Side-chain preferences of a minibinder against an Aquimarina DUF600 family protein

The surface that the binder covers on this DUF600 family protein from Aquimarina combines nonpolar strand residues, a neighbouring pair of aspartates and a short tryptophan-bearing helix. The 91-residue minibinder meets it with its second and third helices. Nothing here is measured, and all structures and effects are computed predictions.

Target sequence: MKERIVENIKRLSLHDSILKKIDRIEDKLILTVDWAKIEDYTEKNIEEGLVLGNCRLTFYELNNESLTIDFRGTPGNENIAPKEIEFDIKLFKEWLILDNKSVDENKYCLNGLIDYENKYGWLDWNFYFSKFELSWNNYITWEEWRNGKIVKKE

Starting binder: MSRAEELARRSRSADRESRYFLFDELLDLVAPELTEREFVAAYKGLRIGVRDNDLELIERIVAVLDAHRDNEDVRFFADELREVYGLPPAR

Folding the sequences together gives this model.
């Protein structure tokens, strides 16, 4: 595994990434995703973004975590107010991430559709952290991906 | 030409990134014909199927759509997915 620290989390896109694993160790959150993009990766003479295979996101000193699910937009649920829920690892079985947002330097939001108590809703998973690290094994360029190449996943 | 037919035609020559947007719009057009469970399966399967060129996932989406082929827009979408990914014709 080639490990690489990317301190600027704003370059990372998790759009359509599958969250495969969550490890919580004290105040550290470790997310394993099967796919990610770095949009403007220009270091080392690469002029285009990267598509990453299996990679690991580490958030240090996790704090002020909140999870909110919004059921509005599904039939029969128009009167259900958004609901704060507790973290439960079972909610994230093979979770498709719709979007990720770096709100401030140290605040992150992951958003996507979940099944909560047999109803589909839109989850916003918000948290703060002090430091971020990214590591990956394999990559291809965006041009290669657009032209049909598939990044290796180990 | 219907909106579904127009979008289907554009997707034939589109690169993978453009197909995300075109297929997402096609899914929205046919969403009223799908149950919530069917929609979620198609939504997830389509995004990963296009992302990874995963024919097995695309075939599962086509199977979901095939249950609703009495709708013309669903037929256009299912048939276009078959064309783009080289899948066998509907039976």

Binder helix 3 lies across target I18, L96, L113, Y120 and W122 and reaches target D16 and D34, while helix 2 rests near target W145 and R146. Swaps always refer to the binder, and each candidate is compared with the parent, the best design so far.

E36M+V40I+R47N may render the binder far less potent than the parent, and no reliable pose emerges. In the parent, binder E36 and V40 lie against target Y120, while R47 hydrogen-bonds to target H15 and forms a salt bridge with target D16. Asparagine is short and neutral, so losing that bridge is a plausible cause, though the other swaps may contribute.

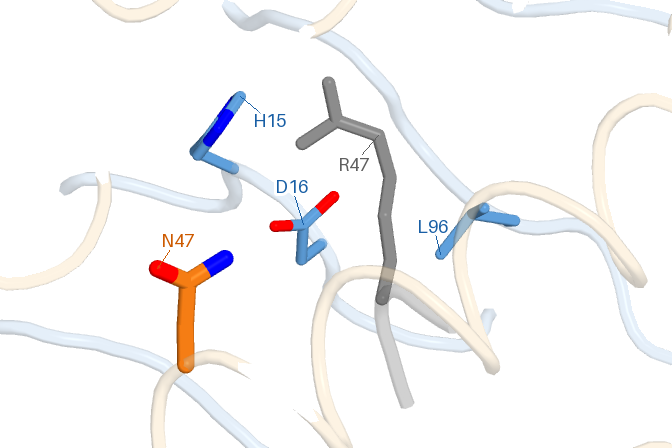
R47N overlaid on the parent's pose near target H15, D16 and L96, with the old side chain gray, the new one orange and target residues blue. Only one of the repeated predictions is pictured each time, with dashes for its possible hydrogen bonds; a bond that most other predictions lack is treated as absent in the text.

Bearing Y43L+I48L, the binder is predicted to bind more strongly, and this candidate becomes the parent. Binder Y43 lay against target L96 and W122, whereas leucine only grazes target L98, L113 and W122. Binder L48 keeps isoleucine's contact with target I18 but gives up target L96. Direct contacts do not explain the gain, although leucine generally favors a helix more than either residue it replaces.

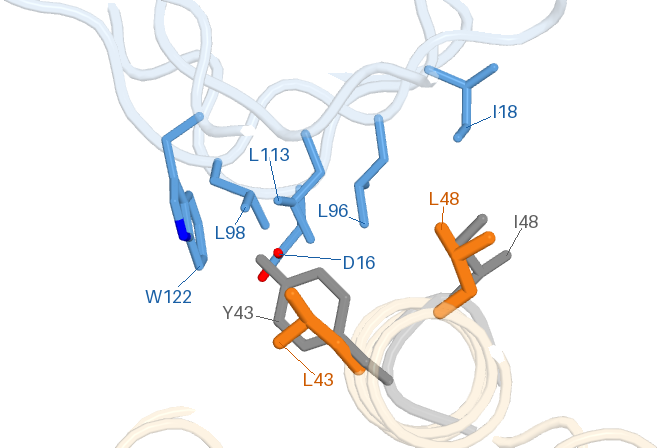
Y43L and I48L beside target I18, L96, L98, L113 and W122.

The prediction for F39V+L43I+D52V places it far below the parent, without a dependable pose. Binder F39 rested on target P75 and W122, L43 sat near the strands, and D52 paired with target K153. Valine can match neither the ring's reach nor the aspartate's charge, and three new β-branched residues may also strain helix 3.

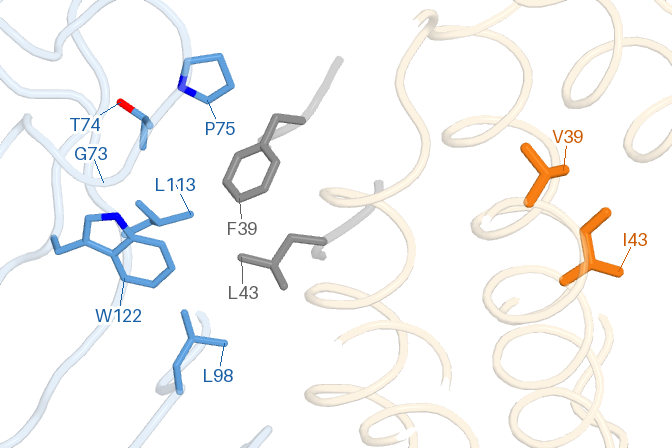
F39V and L43I overlaid on the parent's pose near target P75, L98, L113 and W122.

R16Q+E17A+Y20K+V40A may make the binder more potent, and all four swaps are carried forward. Binder Q16 stays against target W145 without arginine's hydrogen bond to its backbone, and A17 also settles on that tryptophan. Binder K20 trades tyrosine's hydrogen bond with target D16 for a salt bridge. Binder A40 still meets target Y120, and F39 gains target L113. The new charge pair is an attractive explanation, but it is not isolated.

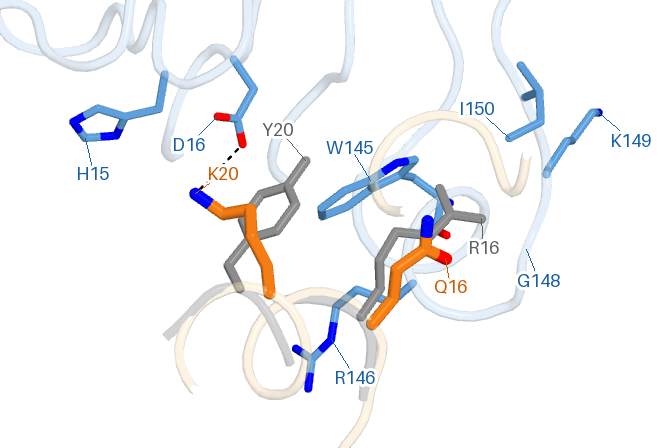
R16Q and Y20K beside target H15, D16, W145 and R146.

With F39W+L43I+R51Y+N53Y, the binder is expected to bind much less strongly, and its placement becomes uncertain. The parent's R51 forms a salt bridge with target D34, hydrogen-bonds to the backbone of target D16 and lies against target W35. Tyrosine cannot reproduce that combination. Binder F39 and L43, both against target L113 and W122, change shape at the same time, while N53 had only brushed the target.

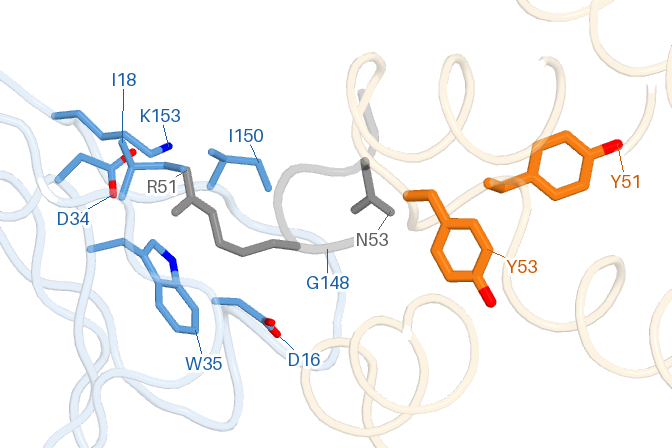
R51Y and N53Y overlaid on the parent's pose near target D16, D34, W35 and I150.

Modelling of A31V+R51F places it far below the parent, again with no reliable pose. Binder A31 only skims target P75, which makes R51F the likelier cause. Phenylalanine might lie against target W35, but its ring offers no charge to target D34 and no hydrogen bond to the backbone of target D16.

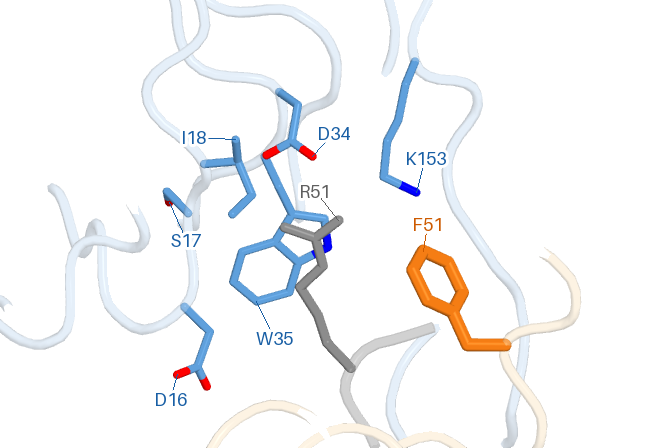
R51F overlaid on the parent's pose near target D16, D34 and W35.

E36S+V64I+F76A may leave the binder about as potent as the parent, which is retained. Binder E36 hydrogen-bonded to target N77 and the backbone of target Y120, whereas serine makes only glancing contacts. Binder positions 64 and 76 have no steady contact with the target, and Q16 gains target G148. The glutamate's hydrogen bonds appear dispensable, unless the other changes offset their loss.

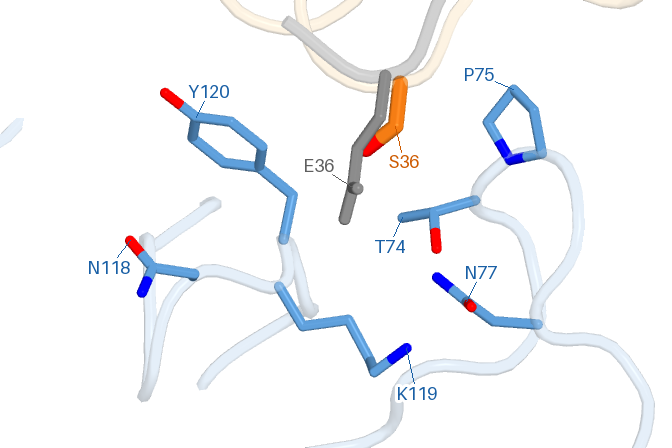
E36S beside target T74, P75, N77 and Y120.

Carrying A31L+E36K+K44Y+R47P, the binder is predicted to bind far more weakly and has no trustworthy pose. Proline removes binder R47's salt bridge with target D16 and is likely to distort helix 3. Tyrosine replaces binder K44, which reached across target L96 to the backbone of target E94. The charge reversal at position 36 and added bulk near target P75 further obscure the cause.

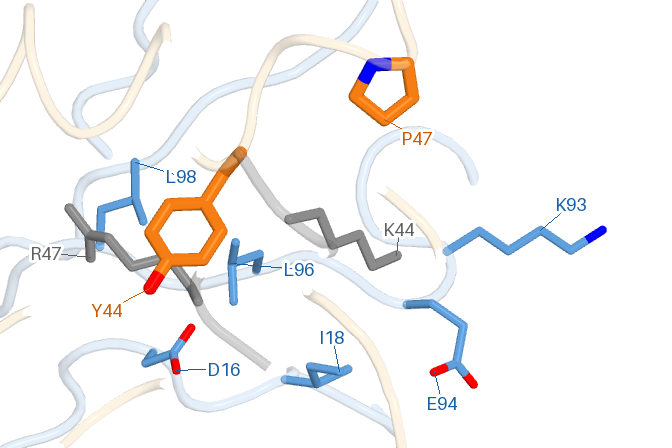
K44Y and R47P beside target D16, E94, L96 and L98.

The computed ranking of Q16L+E36V+F39Y+R51H puts it far below the parent, with the pose unresolved. Histidine is shorter than binder R51 and mostly neutral, so it probably cannot bridge to target D34. Binder F39 acquires a hydroxyl in nonpolar surroundings, while Q16, against target W145, and E36, bonded to target N77, both lose their polar groups.

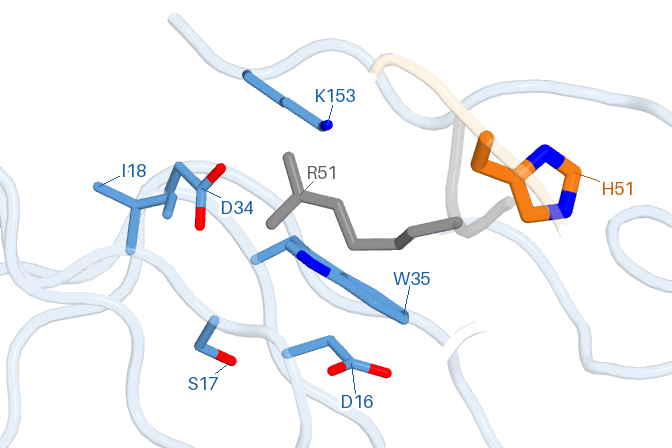
R51H beside target D16, D34, W35 and K153.

L22K+E36S+V64I may render the binder more potent, and this candidate becomes the parent. Binder S36 again gives up the glutamate's hydrogen bonds. Elsewhere, binder K20 gains a hydrogen bond to target H15, Q16 gains target G148, and R47 leaves target L98. Relative to E36S+V64I+F76A, the difference is adding K22 and keeping F76. Neither position steadily contacts the target, so the benefit is presumably indirect.

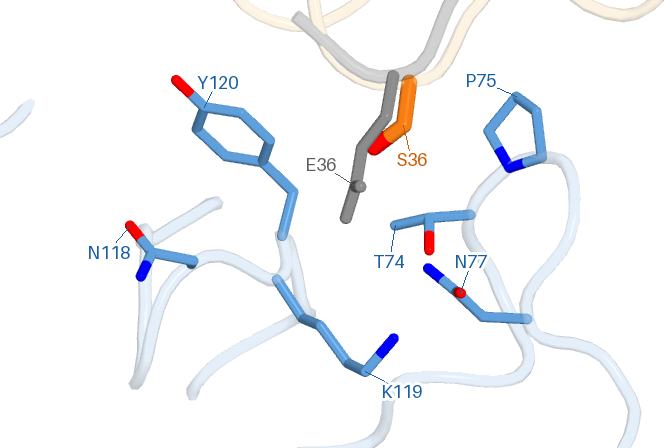
E36S beside target P75, N77, K119 and Y120.

Bearing Q16E+L43W+R47H, the binder is expected to bind less strongly, in a shifted pose. Binder Q16 had hydrogen-bonded to the backbone of target W145 and touched target R146 and G148, but glutamate holds no steady contact. Binder H47 hydrogen-bonds to target D16 in place of the salt bridge. Binder W43 adds target L96 to leucine's contacts, yet this wider coverage evidently does not make up for the other changes.

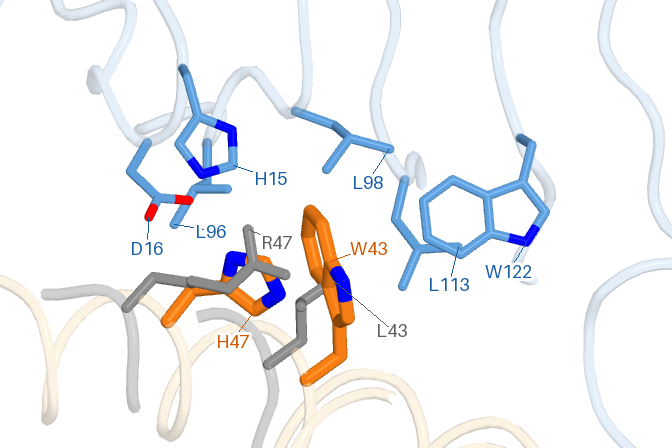
L43W and R47H beside target D16, L96, L98, L113 and W122.

Modelling places L34M+R37Y+F39Y+R51K far below the parent and finds no convincing pose. Binder L34 and R37 were only marginally in contact with the target. Lysine keeps the charge of binder R51 but lacks the flat guanidinium group that can donate several hydrogen bonds at once. Charge alone may therefore be insufficient near target D34, although F39Y, beside target L113 and W122, could also be responsible.

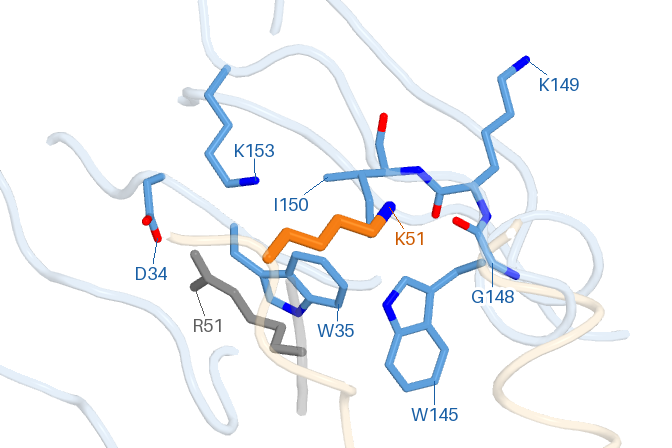
R51K overlaid on the parent's pose near target D34, W35, W145 and K153.

R37K+R47E+D52N may make the binder far less potent than the parent. Binder E47 still touches target D16 and L96, but now sets a negative charge beside the aspartate. Binder N52 loses the salt bridge to target K153, and L43 loses target L113 and W122, while K37 settles against target Y120. Repulsion together with two lost charge pairs probably accounts for the decline.

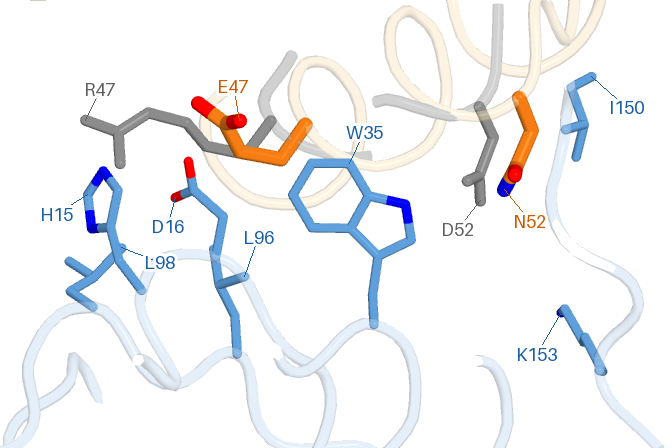
R47E and D52N beside target D16, L96, I150 and K153.

With S36M+V50K, the binder is predicted to bind much less strongly and cannot be placed reliably. Binder S36 only brushed target P75, N77 and Y120, and V50 had no steady target contact, so lost contacts explain little. Methionine may fit poorly at this edge, or lysine may disturb the binder's own packing.

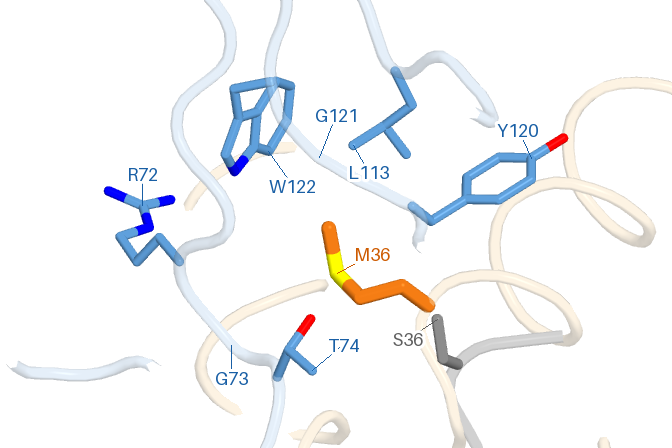
S36M beside target T74, L113, Y120 and W122.

The prediction for D15Y+A31T+L34F+R37A sets it far below the parent, and the pose shifts. Binder D15 had a salt bridge with target R146, whereas tyrosine hydrogen-bonds to target D16 and lies against target W35 and W145. Binder Q16 loses target R146 and G148. Binder T31 and F34 lose faint contacts with target P75, and A37 still skims target Y120. The tyrosine's new contacts may come at the cost of helix 2's original seating.

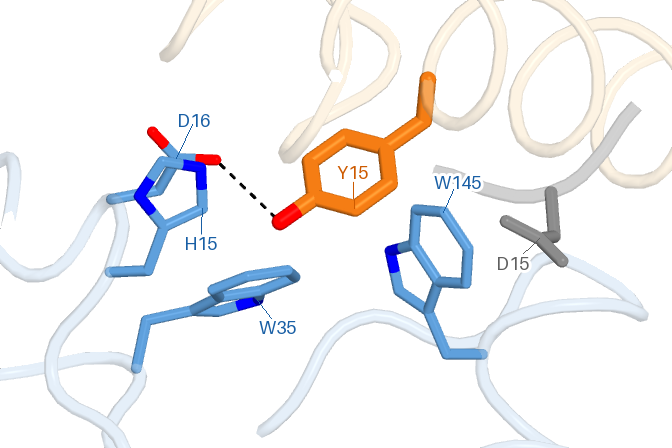
D15Y near target H15, D16, W35 and W145, with the parent overlaid on the new pose.

D15Y+D52E may render the binder less potent than the parent. Binder E52 preserves the salt bridge with target K153, but Y15 has no steady target contact, and Q16 loses its backbone hydrogen bond with target R146 and its contact with target G148. Both candidates with D15Y show these losses, which suggests that the aspartate's pairing with target R146 steadies its neighbour.

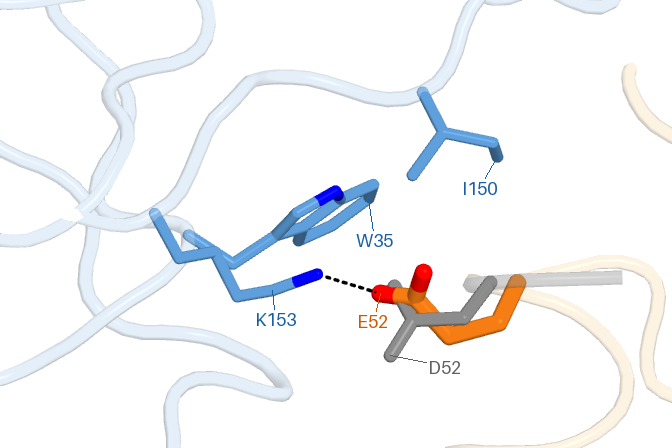
D52E beside target W35, I150 and K153.

The best design overall carries R16Q+E17A+Y20K+L22K+E36S+V40A+Y43L+I48L+V64I. It is predicted to bind far better than the starting binder, with a confidently modelled interface.

Final binder: MSRAEELARRSRSADQASRKFKFDELLDLVAPELTSREFAAALKGLRLGVRDNDLELIERIVAILDAHRDNEDVRFFADELREVYGLPPAR

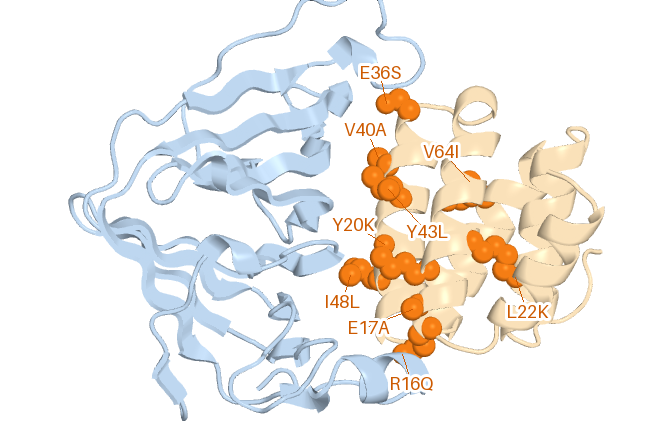
The final complex, with the target pale blue, the binder pale orange and side chains that differ from the start as orange spheres.

The predictions favor a binder that answers this target's charges while covering its strands with moderately sized nonpolar side chains. Arginines at binder positions 47 and 51 engage target D16 and D34, and every candidate replacing either fares worse, although always alongside other swaps. Binder K20 adds a second positive partner for target D16, D15 pairs with target R146, and an acidic residue at position 52 meets target K153. Binder Q16 and K44 hydrogen-bond to the backbones of target W145 and E94, respectively.

On the strands, the favored set is binder F39 and L43 against target L113 and W122, with L48 against target I18. Small side chains suffice at binder positions 17, 36 and 40. The predictions argue against a negative charge or proline at position 47, rings or lysine at 51, and tyrosine at 15. More tentatively, they disfavor replacing F39, or placing isoleucine at 43 or methionine at 36.